The target was the Veg protein from Clostridium.

Target sequence: MELNKTIATIKKDIQNHLGEKVTLKANGGRKKILVNDGVIESVHPSIFVVRLENDTQRTVTYSYSDVLTKTVLLYYPV

Starting nanobody, numbered sequentially along the chain: QVQLQESGGGLVQPGGSLRLSCAASGLTYDTYLMSWYRQAPGKERELVATTSNGDGSTQYADSVKGRFTISRDNAKNTVSLQMNSLKPEDTAVYYCNLNPIEGHEGRLYWGQGTQVTVSS

This is the structural model for those sequences.
Amino acid sequence: MELNKTIATIKKDIQNHLGEKVTLKANGGRKKILVNDGVIESVHPSIFVVRLENDTQRTVTYSYSDVLTKTVLLYYPV
Amino acid sequence: QVQLQESGGGLVQPGGSLRLSCAASGLTYDTYLMSWYRQAPGKERELVATTSNGDGSTQYADSVKGRFTISRDNAKNTVSLQMNSLKPEDTAVYYCNLNPIEGHEGRLYWGQGTQVTVSS
Repeated sequence: MELNKTIATIKKDIQNHLGEKVTLKANGGRKKILVNDGVIESVHPSIFVVRLENDTQRTVTYSYSDVLTKTVLLYYPV
Repeated sequence: QVQLQESGGGLVQPGGSLRLSCAASGLTYDTYLMSWYRQAPGKERELVATTSNGDGSTQYADSVKGRFTISRDNAKNTVSLQMNSLKPEDTAVYYCNLNPIEGHEGRLYWGQGTQVTVSS
């Protein structure tokens, strides 16, 4: 099964963008899409943290499984 | 409101040791990261070490692995950073940080910082 390799690839990609801008689009349930612009603040074994640009004391946190299942989508500006 | 208080900073010779502590008060969260960050003059703040009370994990920056140890006091909402084999490049203001990770929305709570100076 390649699931662990896919999680490892997702984590590695996010690690490569540490400190860089990212846009997160997440399914908020009930037809809501949550959009957050921020900076990848930190990367941890199971989760990563994004610090929000509109309020730098606020964060959003997602797991690498959330990325794998497309619960959250990441967009990096060029 | 969460408040964090650091202690234990100081002046130490290269090769020496220091132990930092951070006490959290006003904590209303069940699951959170507690971390040490540092900021040297002219550099960006960087993550040094993290512990999670959720999955019990710890993580270290490569530059401190094998020299620094983060630990939690089971009786208190206190984390410590044992810093051994200190080098001049470890000189920085060290900040305690708490980041709730219940659900997706969180906040970074910061302490005031404690100075660590490694110098002959």

All structures and binding changes described here were predicted by computer, not measured.

The first mutant carried Glu105→Asp in the binder's CDR3, where glutamate only grazed target Arg58 and Thr59. The mutation severely compromised predicted affinity relative to the starting design, which remained the reference. No reliable pose emerged. Aspartate keeps the charge on a shorter side chain, and such light contacts did not explain so large a loss.

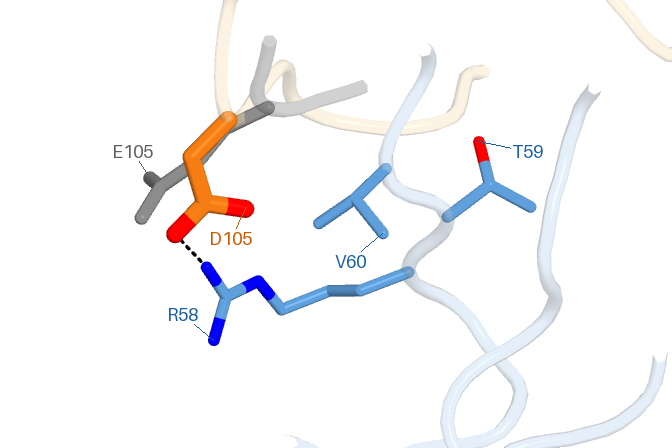
Glu105→Asp near target Arg58, Thr59 and Val60, with the old side chain gray, the new one orange and target residues blue. Throughout, dashed lines are the polar contacts of just the one model drawn; only those that persist from model to model count as bonds in the text.

In Gln59→Thr + Ile101→Leu, the binder's CDR2 glutamine had hydrogen-bonded to the backbone of target Val43, and its CDR3 isoleucine had packed against target Ile47 and Thr61. Following these substitutions, the complex showed greatly impaired predicted binding. The new threonine merely brushed target His44, probably too short to reach Val43, while the leucine kept Ile47 but lost Thr61. Either change could have been responsible.

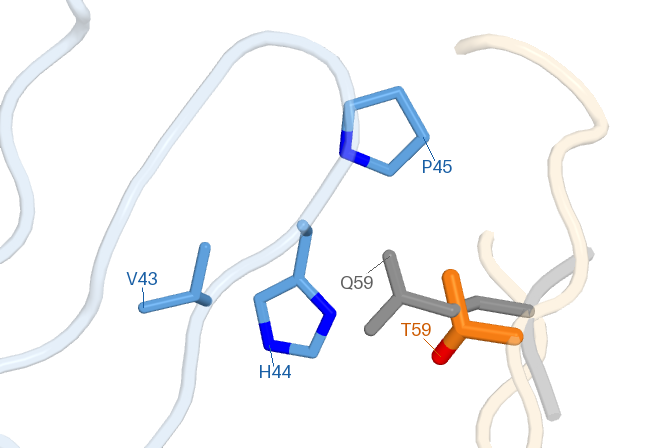
Gln59→Thr beside target Val43, His44 and Pro45.

Thr50→Val + Gln59→Ile replaced a CDR2 threonine resting on target His44 and the glutamine bonded to target Val43. The pair pushed predicted binding steeply downward, and the complex could not be modelled with confidence. Neither new side chain can hydrogen-bond. Losing the glutamine's amide was a plausible cause shared with the previous mutant, though it was not isolated.

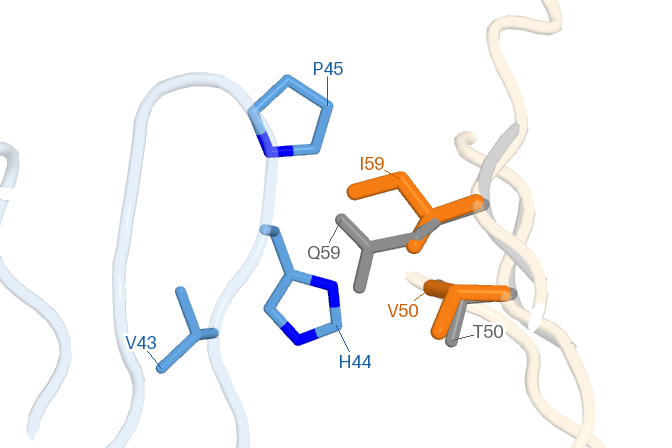
Thr50→Val + Gln59→Ile overlaid on the reference pose, near target Val43, His44 and Pro45.

Gly106→Thr added a side chain where CDR3 formed a backbone-to-backbone hydrogen bond with target Thr59. The substitution sharply reduced predicted affinity and left the binder's placement uncertain. Pairing with a target strand brings the chains close, so a branched side chain may have crowded the site or disfavored a conformation open to glycine.

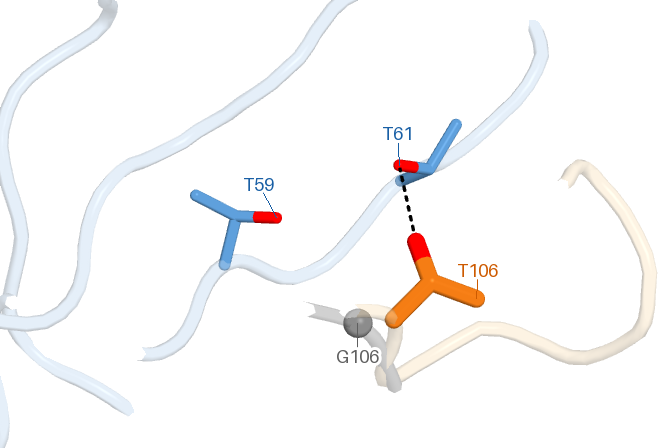
Gly106→Thr near target Thr59 and Thr61.

His104→Arg + Arg107→Asp changed two CDR3 residues. His104 had hydrogen-bonded to the backbone of target Thr61 and packed against Tyr62. Arg107 had packed against and hydrogen-bonded to target Gln57, while its backbone bonded to Thr59. Introducing both greatly decreased predicted affinity, with no dependable pose. Losing the histidine ring or the long side chain at 107 may have loosened the loop, but the effects could not be separated.

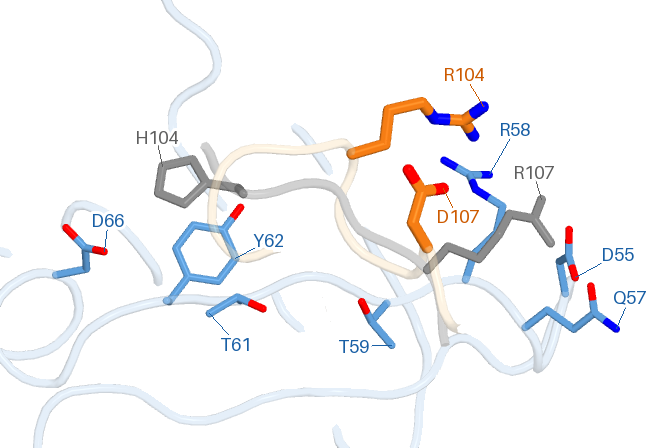
His104→Arg + Arg107→Asp overlaid on the reference pose, with target residues including Gln57, Arg58, Thr61 and Tyr62.

Gly103→Ser altered a CDR3 residue in only glancing contact with target Thr61. The bottom line was far poorer predicted binding, without a convincing pose. The contacts offered little explanation, although the loop may have needed glycine's backbone freedom to turn here.

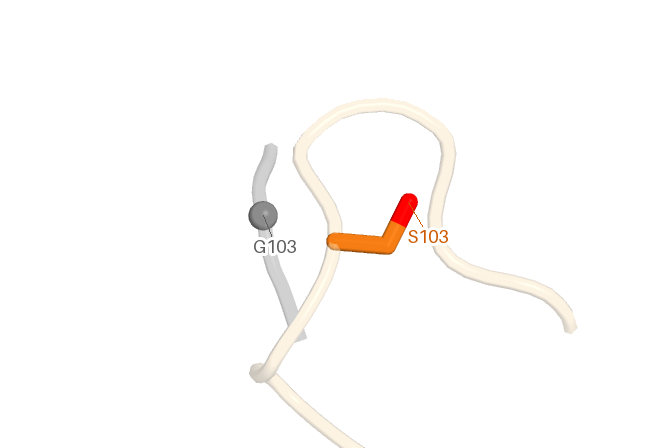
Gly103→Ser, with no target residue close enough to be drawn.

Leu33→Phe + Arg107→Lys enlarged a CDR1 residue lying against target His44 and replaced the arginine bonded to target Gln57. The double mutation badly compromised predicted affinity, and no trustworthy complex was obtained. The rigid phenyl ring may have fitted poorly, or lysine may have failed to reproduce arginine's contacts despite keeping its charge.

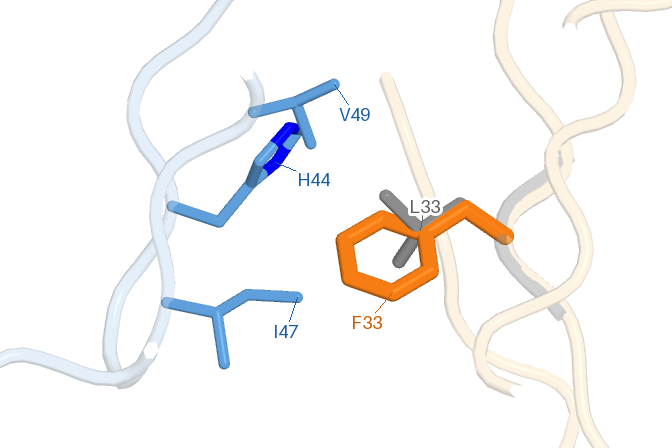
Leu33→Phe overlaid on the reference pose, near target His44, Ile47 and Val49.

Arg107→Pro changed, by itself, the CDR3 residue that engaged target Gln57 and Thr59. Following this substitution, the complex showed heavily impaired predicted binding and an unresolved pose. Proline lacks a backbone NH and restricts the chain, which probably disturbed the pairing with the target strand made by binder Gly106 and Leu108 on either side.

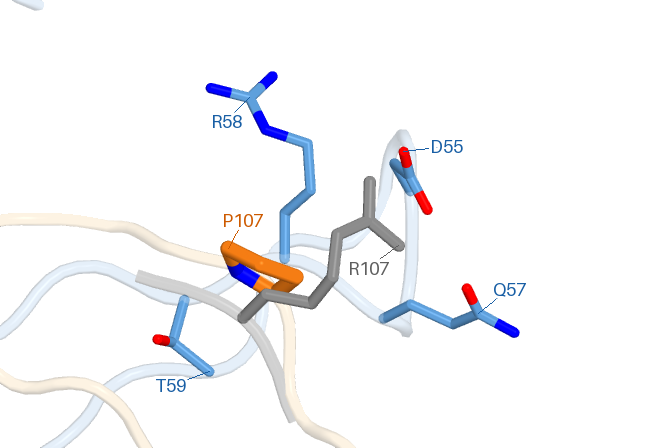
Arg107→Pro overlaid on the reference pose, near target Asp55, Gln57, Arg58 and Thr59.

Gly54→Ile put a hydrophobic side chain at a CDR2 position with no steady target contact. It pushed predicted binding upward, and this mutant became the reference. Ile54 packed against target Ile47, which binder Ile101 no longer touched, and binder Asp55 gained hydrogen bonds to target Ser46, including its backbone. Covering the nonpolar Ile47 likely helped seat CDR2, even though binder Arg107 now lay near the like-charged target Arg58.

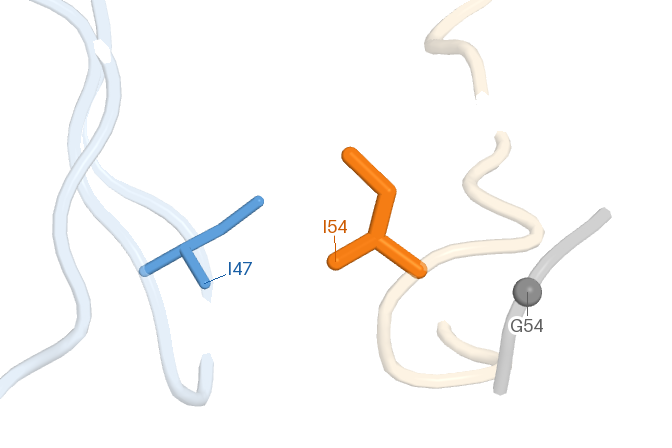
Gly54→Ile beside target Ile47.

Asp30→Ser + Arg107→Tyr combined a CDR1 position that had no lasting target contact with the arginine near target Arg58. The pair was roughly neutral for predicted affinity and was not carried forward. Ser30 made no steady contact either, while Tyr107 packed against Arg58 and hydrogen-bonded to it. Replacing a likely repulsion with these contacts brought no clear net gain.

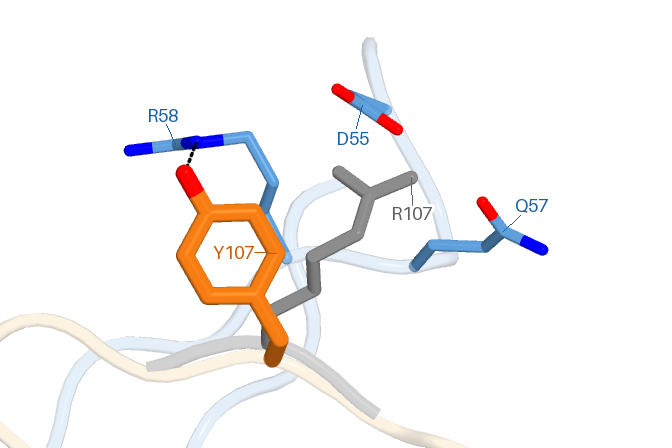
Arg107→Tyr near target Asp55, Gln57 and Arg58.

Thr31→Ser + Arg107→Tyr paired the same replacement of the arginine facing target Arg58 with a change at another noncontacting CDR1 residue. Introducing them left predicted affinity essentially unchanged, and the reference stood. Tyr107 lay against target Gln57 and Arg58, and Ser31 had no steady partner. Position 107 evidently did not require a positive charge.

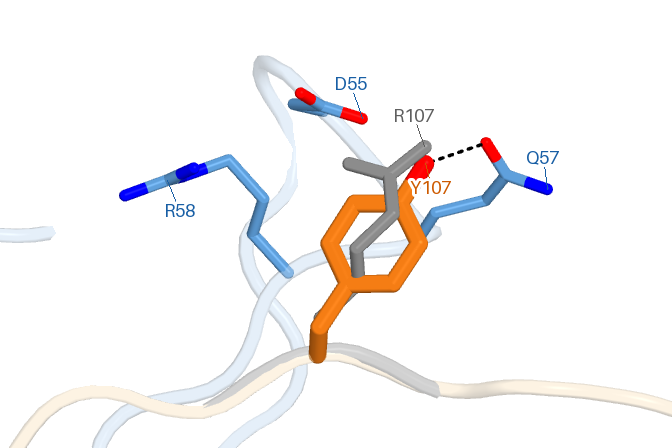
Arg107→Tyr alongside target Asp55, Gln57 and Arg58.

In Leu33→Phe + Ser57→Glu, the binder's leucine had been packing against target Ile47 and its CDR2 serine against target Pro45. The net result was much poorer predicted binding. Phe33 touched target His44 and Ile47, Glu57 stayed on Pro45, and binder Glu105 and Arg107 gained a salt bridge to Arg58 and a hydrogen bond to Gln57, respectively. However, binder Ile54 lost Ile47 and binder Asp55 lost its bonds to Ser46, suggesting that one or both larger side chains had displaced CDR2.

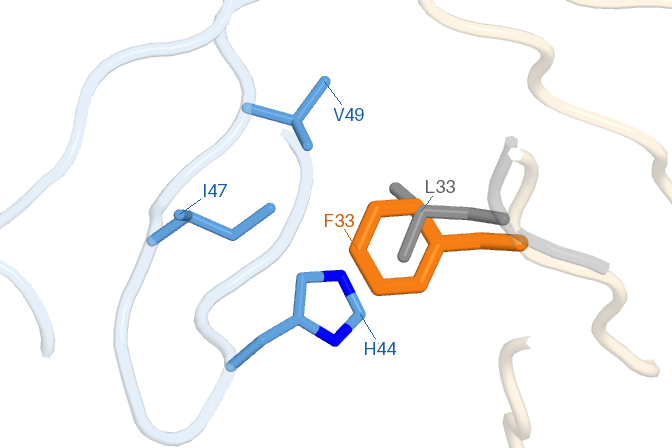
Leu33→Phe near target His44, Ile47 and Val49.

Asp55→Leu + Leu108→Ser removed the binder aspartate bonded to target Ser46 and a CDR3 leucine that packed against target Arg51 and Thr59 and paired its backbone with Gln57. The mutation strongly compromised predicted affinity, leaving no credible pose. Leucine cannot make the carboxylate's hydrogen bonds, and serine offers little nonpolar surface, so either site may have suffered.

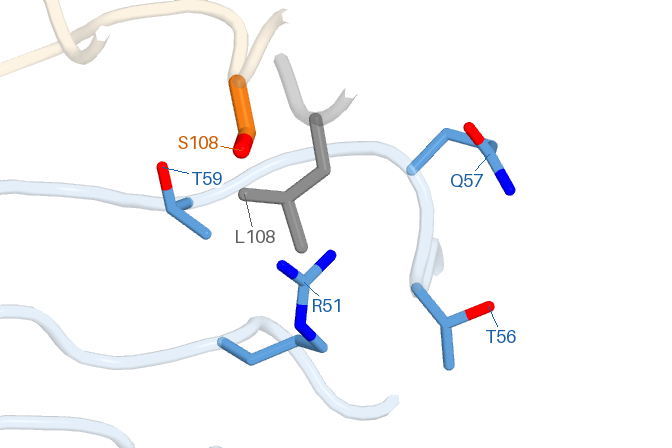
Leu108→Ser near target Arg51, Thr56, Gln57 and Thr59.

Ser52→Asn + Arg107→Tyr changed a CDR2 serine without steady contacts and the arginine close to target Arg58. Following these substitutions, the complex showed improved predicted binding and became the reference. Asn52 lightly touched target His44 and Ile47, Tyr107 packed against Gln57 and Arg58, and binder Gln59 gained a hydrogen bond to His44. Binder Tyr37 lost its bond to target Glu41, and binder Asp55 kept only its bond to the Ser46 backbone. Since the earlier tyrosine mutants had been neutral, Asn52 may have mattered, but it was never tested alone.

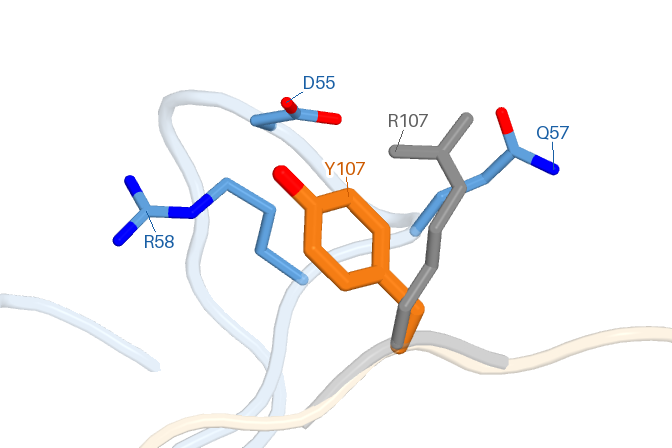
Arg107→Tyr with target Asp55, Gln57 and Arg58.

Thr31→Ser + Pro100→Ala changed CDR1 and CDR3 residues that both lacked steady target contacts. Together they pushed predicted binding upward, and both entered the reference. Neither new residue engaged the target, but binder Asn99 gained packing on target Thr59 and binder Ile101 on Thr61, while binder Thr50 left His44. Removing proline's constraint may have let CDR3 settle against the strand, although a contribution from Ser31 could not be excluded.

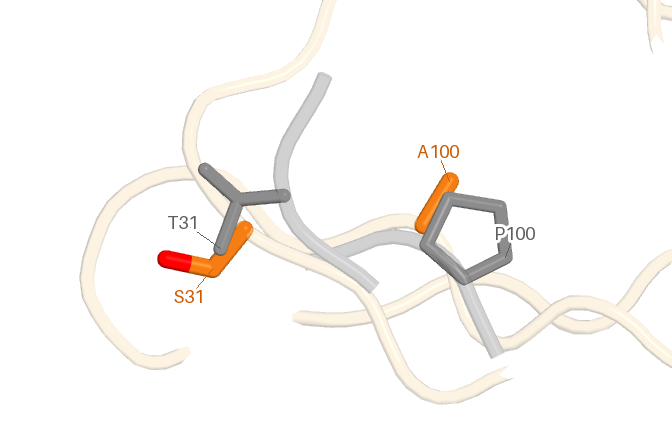
Thr31→Ser + Pro100→Ala, with no target residue close enough to be drawn.

Ile54→Trp + His104→Asp replaced the isoleucine on target Ile47 and the histidine engaging target Thr61 and Tyr62. The substitutions greatly reduced predicted affinity. Trp54 still touched Ile47, but binder Asp55 lost Pro45 and the Ser46 backbone, and binder Leu33 lost Val49. Asp104 retained only the backbone pairing with Thr61. Binder Thr50 regained His44 and Gly106 gained a bond to target Thr59, yet tryptophan's bulk, the missing histidine ring, or both apparently outweighed these gains.

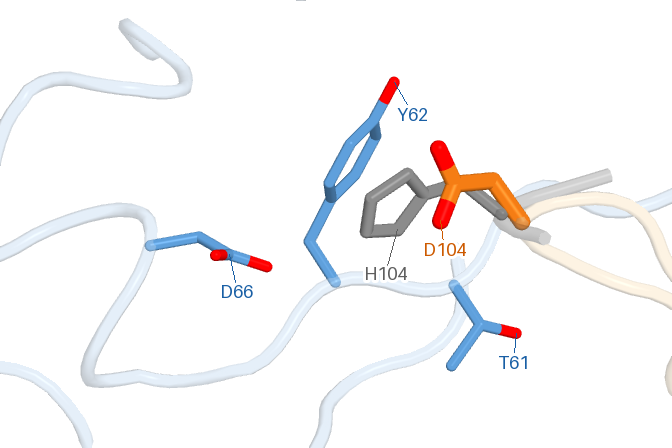
His104→Asp near target Thr61, Tyr62 and Asp66.

Glu105→Leu + Gly106→Gln altered the glutamate skimming target Thr59 and the glycine paired with its backbone. Introducing them into the binder drastically decreased predicted affinity, and no pose was well supported. Both positions had already proved sensitive individually, and this result again fitted a lack of room for a side chain at 106.

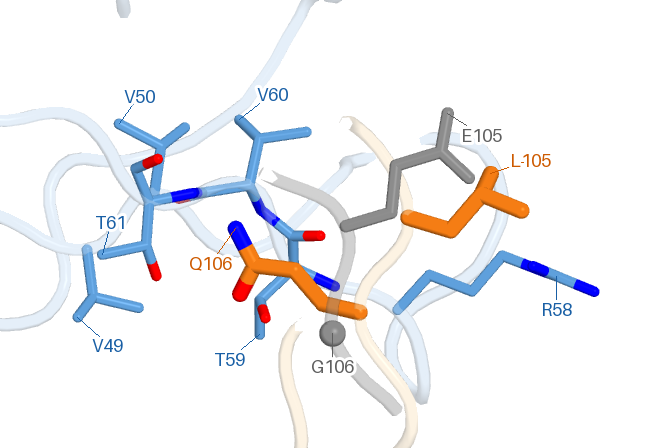
Glu105→Leu + Gly106→Gln overlaid on the reference pose, with target residues including Arg58, Thr59, Val60 and Thr61.

Ile101→Ser + Glu105→Tyr replaced the isoleucine lying on target Thr61 and the glutamate at the edge of target Thr59. The upshot was far poorer predicted binding, with the docking left in doubt. Serine probably gave up nonpolar packing, while position 105 may have needed glutamate for reasons its sparse contacts did not reveal.

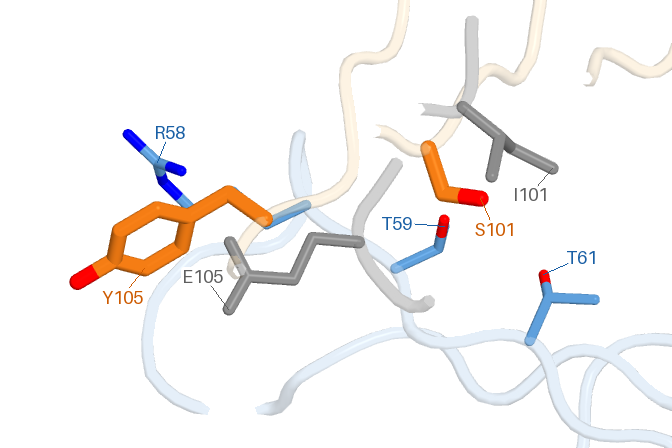
Ile101→Ser + Glu105→Tyr overlaid on the reference pose, near target Arg58, Thr59 and Thr61.

Asn52→Arg + Ser57→Ala changed the asparagine brushing target His44 and Ile47 and the serine against target Pro45. The mutation severely compromised predicted affinity. Arg52 hydrogen-bonded to Ser46 and packed against Ile47, Ala57 stayed on Pro45, and binder Tyr37 and Thr50 recovered their contacts with Glu41 and His44. Meanwhile, binder Ile54 lost Ile47, Leu33 lost Val49 and Asp55 lost Pro45. The long arginine may have displaced its neighbors, though losing the serine hydroxyl could also have mattered.

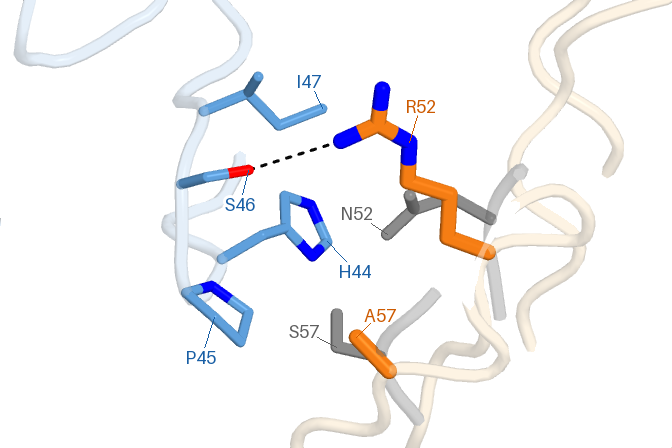
Asn52→Arg + Ser57→Ala near target His44, Pro45, Ser46 and Ile47.

The best design overall carried Thr31→Ser + Ser52→Asn + Gly54→Ile + Pro100→Ala + Arg107→Tyr. Its interface was modelled confidently, and its predicted binding was far better than that of the starting nanobody.

Final sequence: QVQLQESGGGLVQPGGSLRLSCAASGLTYDSYLMSWYRQAPGKERELVATTNNIDGSTQYADSVKGRFTISRDNAKNTVSLQMNSLKPEDTAVYYCNLNAIEGHEGYLYWGQGTQVTVSS

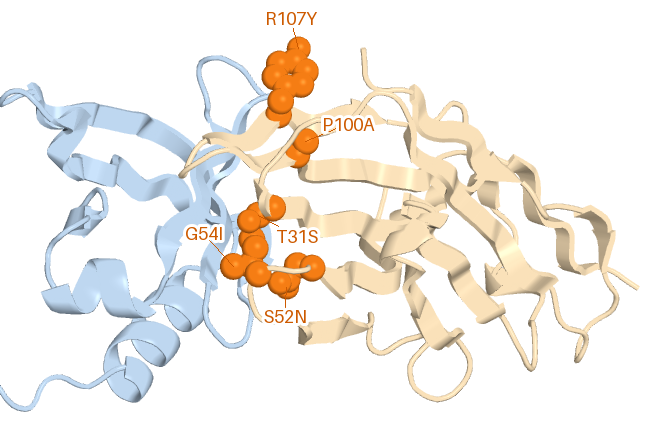
The whole final complex, with the target pale blue, the binder pale orange and side chains that differ from the start as orange spheres.

The predictions favored a binder that held two regions of Veg. Along target Gln57 to Tyr62, CDR3 paired its backbone through His104, Gly106 and Leu108, supported by polar Asn99 at target Thr59 and aliphatic packing from Ile101 and Leu108. The preferred loop kept the histidine ring against Tyr62, glycines at 103 and 106, and glutamate at 105. Position 107 accepted arginine or tyrosine, and the best design had alanine at 100.

Across target Val43 to Val49, the predictions favored moderately sized hydrophobic side chains, with binder Ile54 on Ile47 and Leu33 on His44 and Val49. Around them sat binder Asp55 bonded to the Ser46 backbone, Gln59 bonded to Val43 and His44, and compact polar residues at 52 and 57. The clearest things to avoid were side chains at 103 or 106, a shortened acid at 105 and proline at 107. Bulkier residues at 33, 52, 54 or 57 and the removal of polar groups at 55 or 59 were also disfavored, though that evidence came only from double mutants.